The target is a DUF1492 domain-containing protein from Lachnoanaerobaculum.

Target sequence: MNSAKAELMEVRRLCLKIYQLTREKEALLGITKKTSSNERVQTSAGNGGIEAVVVERERIQKNIDKTVSLYMNKRQQIIDRIHRTDKEAYIQVLYKRYIEGKKYEEMKREMHYEVSYLKKLHGKALNAYTNVMDKE

Starting nanobody, numbered sequentially along the chain: EVQLVESGGGLVQPGGSLRLSCTASGMTFLILPIGWYRQAPGNQRELAATILFDGQKPYADSVKGRFTISRDKNTVYLQMNSLKPEDTAVYYCHLLLITSSGSSRSYWGQGTQVTVSS

Predicted starting complex, target first:
């Protein structure tokens, strides 16, 4: 994998991590409500376990906030580098692809290019991005 | 202030369809995920479907192939087909917002009831 492409894909990894942590945090709330409504003695949280659920949700929230900070820093770095490729066509292809998450068919409709041309343009844009990375 | 307005819930027979919508307003900051959670009485609140800020659309295994999430500007839709009694729940629109200070906040809609019953 091109090192520029690997960097650009890191944003996706951070997005998925934020999403998974959010799911884990919200699942803890459902456990407390389920055991309260059906049978109090079956919950791992028990009667005194509400405080443990609150503590664990807060621990997960701290991890979410840390991951969001990493995402925002990486996203801004990538956006700055995309703009330094300094050619409008490169900026548009990379931004739509990696910041907006658009697939080639969506880009075809918006940019009015055939997919085969977009793939060639994308390759040239990645080379320009790599040059920006190397000069930093 | 961020506001979420949900609509589209109701009572439907098994095998039926519903389309939920959620319109977000008052936002000046970057939204990360926006989507739908659901919660039946006595159960965990679980993700049904979401759209991530990179366009990925995770679905719960229990709804894959039956539910479709989509977005048009500030409105997110959940098309629910082939509904089953186990889909009965309150459905909540959810978004995660990054503030200008770099912190994150969750916003929830009021919830809309979906009841699948003969």
């Amino acid at each position: 994998m091109n090192s520029a492409k690997a960097e650009l894909m890191e944003v996706r990894r951070l997005c998925l991590k934020i999403y998974q942590l959010t799911r884990e945090k919200e699942a803890l709330l459902g456990i407390t409500k389920k055991t309260s409504s059906n049978e109090r003695v079956q919950t791992s949280a028990g009667n005194g376990g509400i405080e443990a659920v609150v503590v664990e949700r807060e621990r997960i929230q701290k991890n979410i906030d840390k991951t969001v900070s990493l995402y925002m820093n990486k996203r801004q770095q990538i956006i700055d580098r995309i703009h330094r490729t300094d050619k409008e066509a490169y900026i548009q292809v990379l931004y739509k692809r990696y910041i907006e998450g658009k697939k080639y068919e969506e880009m075809k409709r918006e940019m009015h290019y055939e997919v085969s041309y977009l793939k060639k343009l994308h390759g040239k844009a990645l080379n320009a991005y790599t040059n920006v990375m190397d000069k930093e | 202030e961020v506001q979420l307005v949900e609509s589209g819930g109701g009572l439907v027979q098994p095998g039926g369809s519903l389309r939920l919508s959620c319109t977000a307003s008052g936002m000046t900051f970057l939204i990360l995920p926006i989507g739908w959670y659901r919660q039946a009485p006595g159960n965990q609140r679980e993700l049904a479907a979401t759209i991530l800020f990179d366009g990925q659309k995770p679905y719960a295994d229990s709804v894959k192939g039956r539910f479709t999430i989509s977005r048009d500007k500030n409105t997110v839709y959940l098309q629910m087909n082939s509904l089953k009694p186990e889909d009965t729940a309150v459905y909540y629109c959810h978004l995660l917002l990054i503030t200008s200070s770099g912190s994150s906040r969750s916003y929830w809609g009021q919830g809309t009831q979906v009841t699948v019953s003969s």

All structures and binding outcomes here are computed, and none has been tested by experiment.

Round 1 makes the substitution S104Y in the binder's CDR3, where serine hydrogen-bonds to target Q61 and D65. Provided S104Y is present, the binder's hold on the target is predicted to loosen. The variant cannot be placed reliably, perhaps because the ring is too bulky here. The starting design remains the baseline.

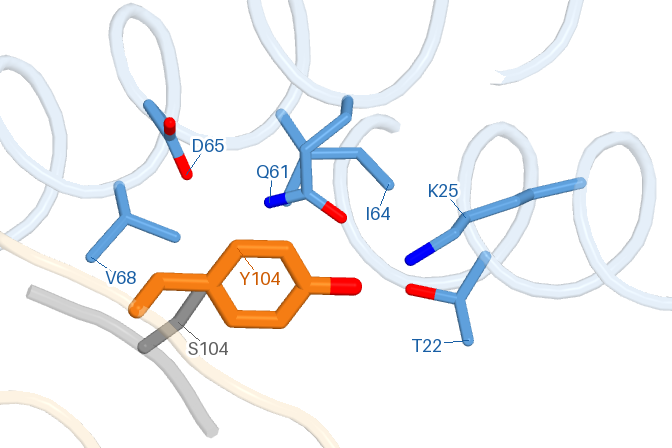
S104Y near target Q61 and D65, with the old side chain gray, the new one orange and target residues blue. The close-ups each come from a single predicted structure, whose polar contacts are dashed; the discussion ignores those that don't recur across predictions.

Round 2 tries P33F+Q56E. In CDR1, P33 has no steady contact, while Q56 in CDR2 rests against target R12 and L16. Judged against the baseline, the pair confers improved predicted binding. F33 lies against target I18, Y19 and T22, whereas E56 only grazes R12. Filling a vacant hydrophobic site is a plausible reason, though neither substitution is tested alone. Both enter the baseline.

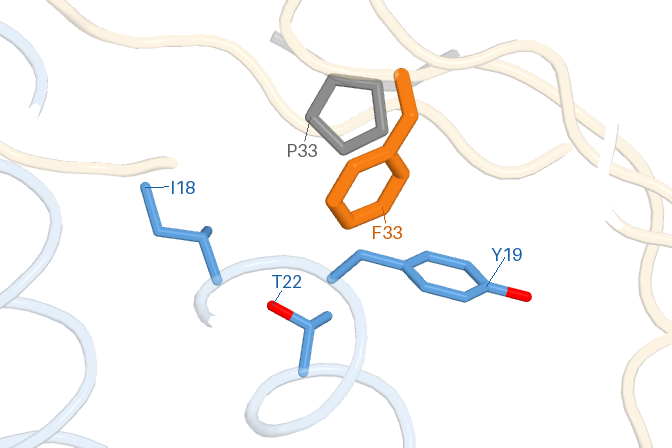
P33F beside target I18, Y19 and T22.

Round 3 tests L52Y+F53Y in CDR2. L52 leans on target Y19, and F53 skims C15 and I99 through G101. The modelled interaction is essentially unaffected. The binder docks differently, however: Y52 has no steady partner, while Y53 meets target V68 and hydrogen-bonds to D65. The new contacts may simply offset the old, and the baseline stands.

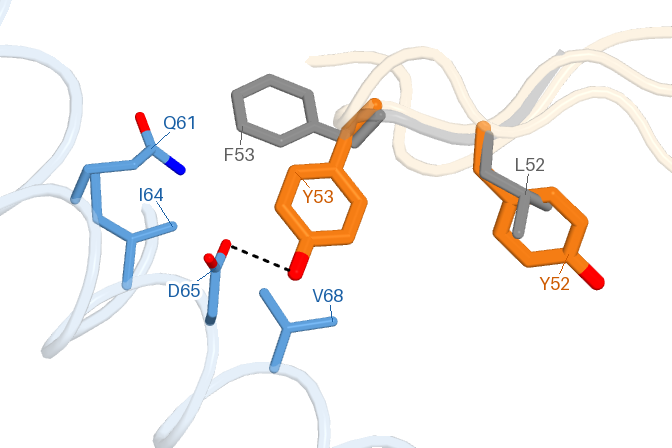
L52Y+F53Y near target D65 and V68, with the old binder laid onto the new pose.

Round 4 introduces H94N+S106K in CDR3, where the old residues brush target T22 and E26, respectively. With both present, the binder's hold is expected to stay about the same. N94 makes no steady contact, and K106 touches T22 and forms a salt bridge with E26. Binder W108 loses E26 and P58 loses Y19, which may cancel any gain. Neither substitution is kept.

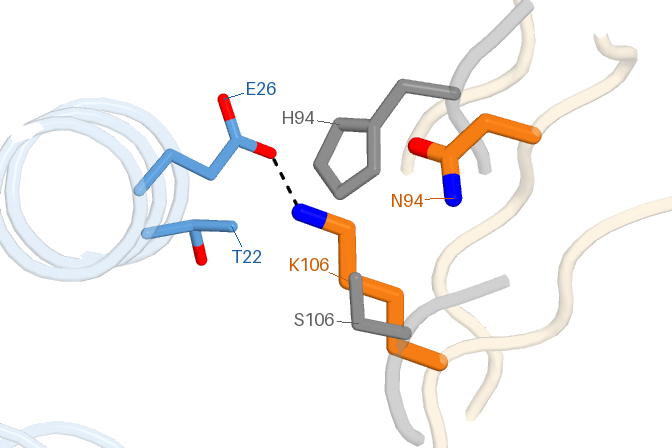
H94N+S106K near target T22 and E26.

Round 5 examines L32V+P58L. In CDR1, L32 contacts target C15, I18 and Y71, and in CDR2, P58 sits against Y19. Relative to the baseline, the pair confers no clear change in predicted binding. V32 retains only C15, and L58 still meets Y19. Both positions seem to allow some variation among nonpolar side chains, and the baseline is unchanged.

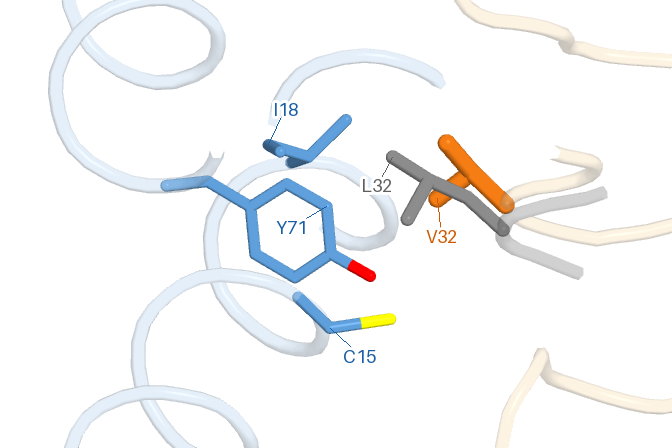
L32V beside target C15, I18 and Y71.

Round 6 applies F33K+E56Q. Binder F33 covers target I18, Y19 and T22, and E56 lies at the edge of R12. The predicted interaction suffers greatly, and no dependable binding geometry emerges. Because glutamine already occupied position 56 in the starting design, suspicion falls on lysine, whose charge would be costly to bury against a largely nonpolar patch. The pair is discarded.

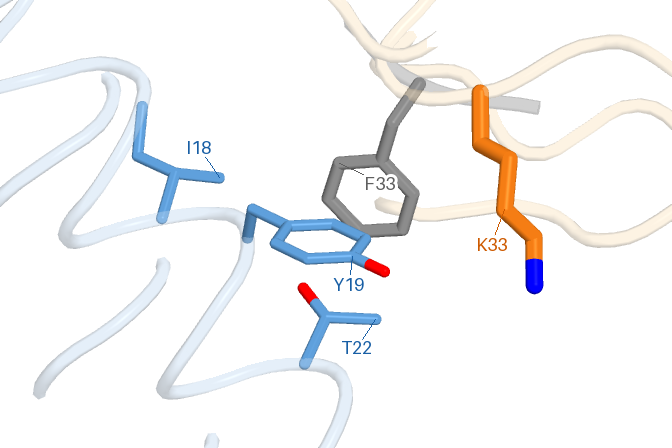
F33K beside target I18, Y19 and T22.

Round 7 combines L32W+L96I. Binder L32 touches target C15, I18 and Y71, while L96 in CDR3 just reaches I18 and T22. With these substitutions, the binder's grip is predicted to weaken. Its placement becomes uncertain. Tryptophan may crowd the site, or isoleucine's branch near the backbone may fit poorly, and this round cannot separate the two. Both are dropped.

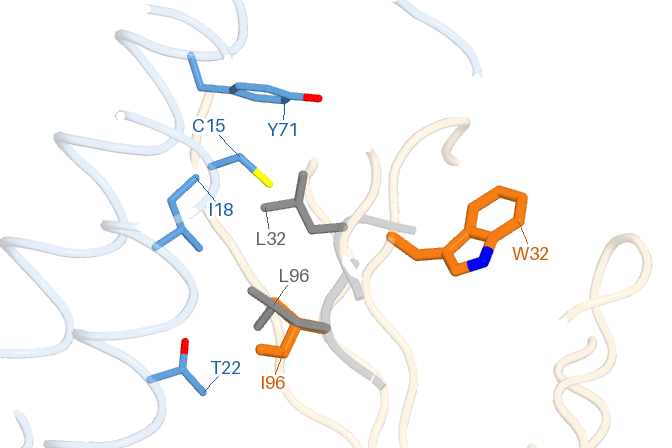
L32W+L96I among target C15, I18, T22 and Y71.

Round 8 makes I98K+S104L in CDR3. I98 nestles against target V68, Y71 and M72, and S104 lightly touches Q61, I64, D65 and V68. Compared with the baseline, the pair confers greatly diminished predicted binding. No reliable complex is obtained. Lysine would bring charge into a hydrophobic cluster, but enlarging residue 104 may also contribute, as round 1 suggests. The baseline stays.

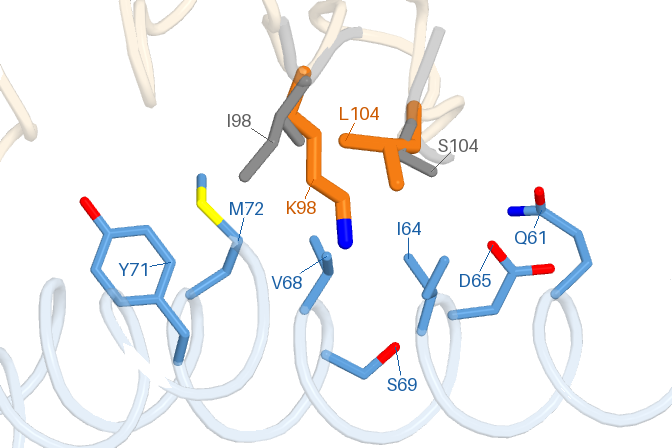
I98K+S104L along target Q61, D65, V68, Y71 and M72.

Round 9 tries L52Y+D54G in CDR2. L52 contacts target Y19, and D54 forms a salt bridge with R12. The computed interaction is little affected. Y52 now lies against target C15 and L16, while G54 only skirts E100 and G101. Either the salt bridge matters little or the tyrosine compensates for its loss. The pair is not retained.

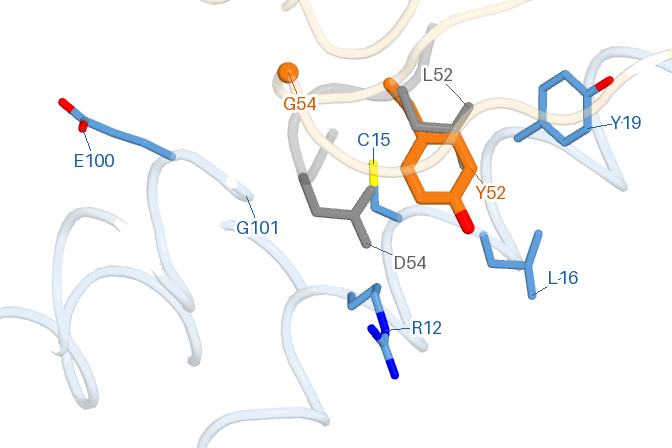
L52Y+D54G near target R12, C15, L16 and Y19.

Round 10 tests F33L+E56R. Binder F33 rests on target I18, Y19 and T22, and E56 has only a glancing contact with R12. Provided both substitutions are present, the binder's hold is predicted to tighten greatly. L33 keeps Y19 and T22, and R56 lies along R12 and hydrogen-bonds to its backbone despite their like charges. The binder shifts, bringing L52 onto target C15 and F53 onto Y71. The smaller leucine and the new hydrogen bond may allow a better fit, but their shares are unknown. This variant becomes the baseline.

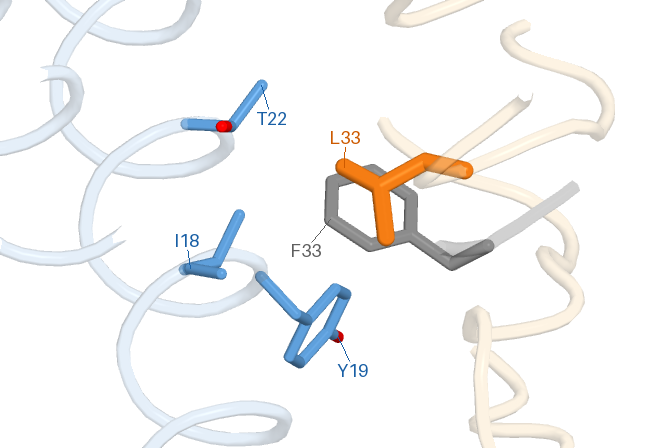
F33L beside target I18, Y19 and T22.

Round 11 introduces L96F alone, at a CDR3 position that makes only faint contact with target I18 and T22. Judged against the baseline, L96F confers improved predicted binding. The ring reaches target I18, I64 and V68, and a shift in pose brings binder L30 against M72 and R75. Phenylalanine probably fills a hydrophobic space that leucine leaves partly empty. It is carried forward.

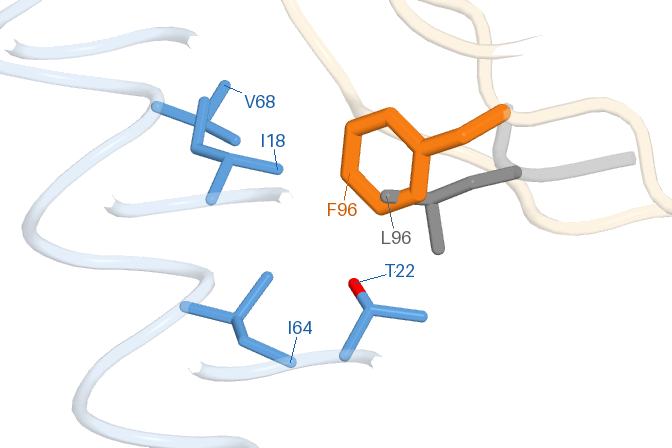
L96F among target I18, T22, I64 and V68.

Round 12 examines L30I+P58F. In CDR1, L30 meets target M72 and R75, while P58 in CDR2 touches Y19. The predicted interaction is largely unaffected. I30 keeps the same partners, and F58 adds target L16, but several framework contacts are lost. These trades appear to balance, so the baseline is retained.

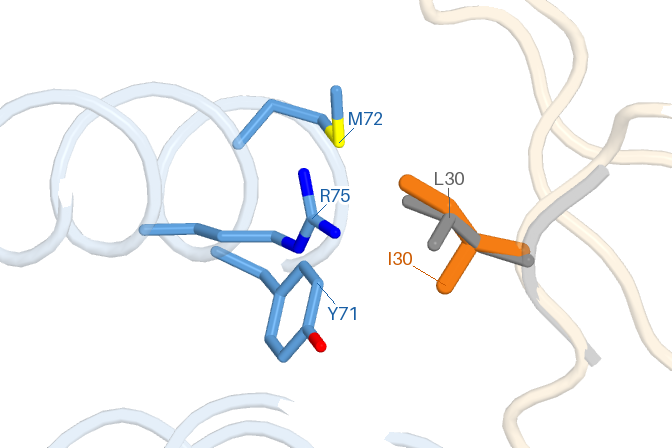
L30I near target Y71, M72 and R75.

Round 13 applies L52V in CDR2, where leucine spans target C15, L16 and Y19. With valine in place, the binder's hold is expected to loosen sharply. V52 no longer reaches L16, and binder framework residue R45 loses its salt bridge with target E26. Since tyrosine is tolerated in earlier pairs, valine may be too short or awkwardly branched. Leucine stays.

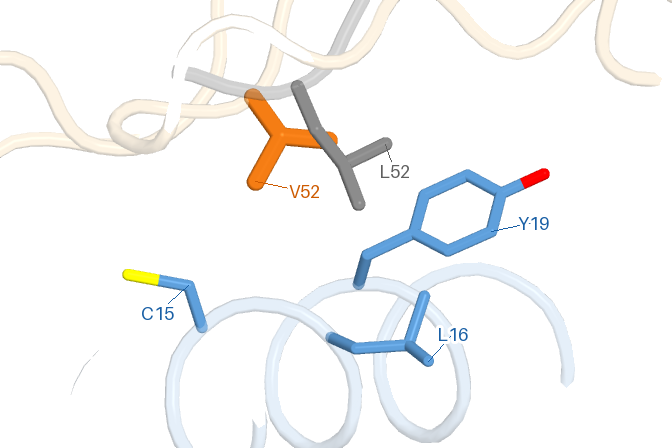
L52V beside target C15, L16 and Y19.

Round 14 makes F53M in CDR2, where the ring now sits among target V11, R12, C15, E100 and G101. Set against the baseline, F53M confers much weaker predicted binding. The binder adopts a different pose, with M53 against target I18 and V68. A flexible chain probably cannot replace the broad aromatic face that phenylalanine and tyrosine share. The substitution is rejected.

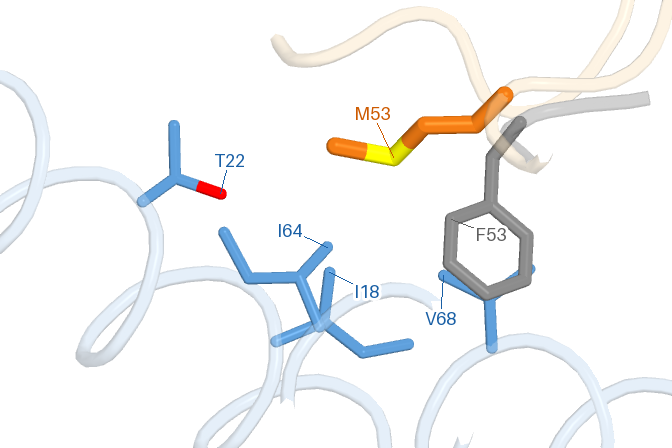
F53M near target I18 and V68, with the old binder laid onto the new pose.

Round 15 combines L33M+I98L. In CDR1, L33 contacts target I18 and Y19, and in CDR3, I98 contacts V68, Y71 and M72. The modelled interaction suffers. M33 exchanges I18 for T22, while L98 and binder L32 both lose target Y71. Both substitutions preserve hydrophobicity, so shape is the likely issue, although either could be responsible. Neither is kept.

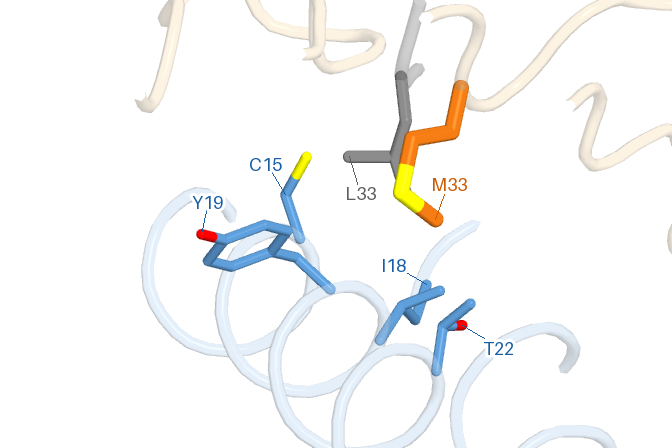
L33M beside target C15, I18, Y19 and T22.

The best design is the baseline from round 11, carrying P33L+Q56R+L96F relative to the start. Its interface is modelled with confidence, and its predicted binding is far better than that of the starting design.

Final sequence: EVQLVESGGGLVQPGGSLRLSCTASGMTFLILLIGWYRQAPGNQRELAATILFDGRKPYADSVKGRFTISRDKNTVYLQMNSLKPEDTAVYYCHLFLITSSGSSRSYWGQGTQVTVSS

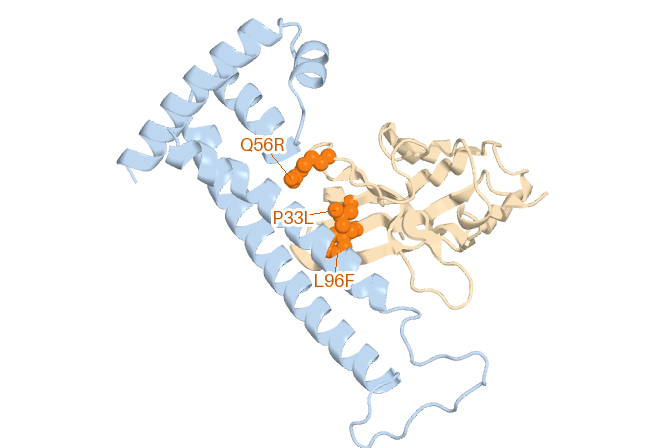
The final complex, with the target pale blue, the binder pale orange and side chains that differ from the start as orange spheres.

The predictions favor well-fitted hydrophobic side chains across this target's helices. Binder L33 covers target I18 and Y19, L52 spans C15, L16 and Y19, and I98 meets V68, Y71 and M72. Aromatic rings suit binder position 96, against target I18, I64 and V68, and position 53, between C15 and the E100 and G101 region. Arginine at binder position 56, favored together with L33, supplies a hydrogen bond to the backbone of target R12, while framework R45 pairs with target E26.

Binder positions 30, 32 and 58 appear to tolerate some nonpolar alternatives, without predicted gain. The clearest substitutions to avoid are valine at 52, methionine at 53 and tyrosine at 104, where a small residue seems preferable. On the weaker evidence of paired substitutions, the predictions also disfavor lysine at 33 or 98 and the combinations L32W+L96I and L33M+I98L.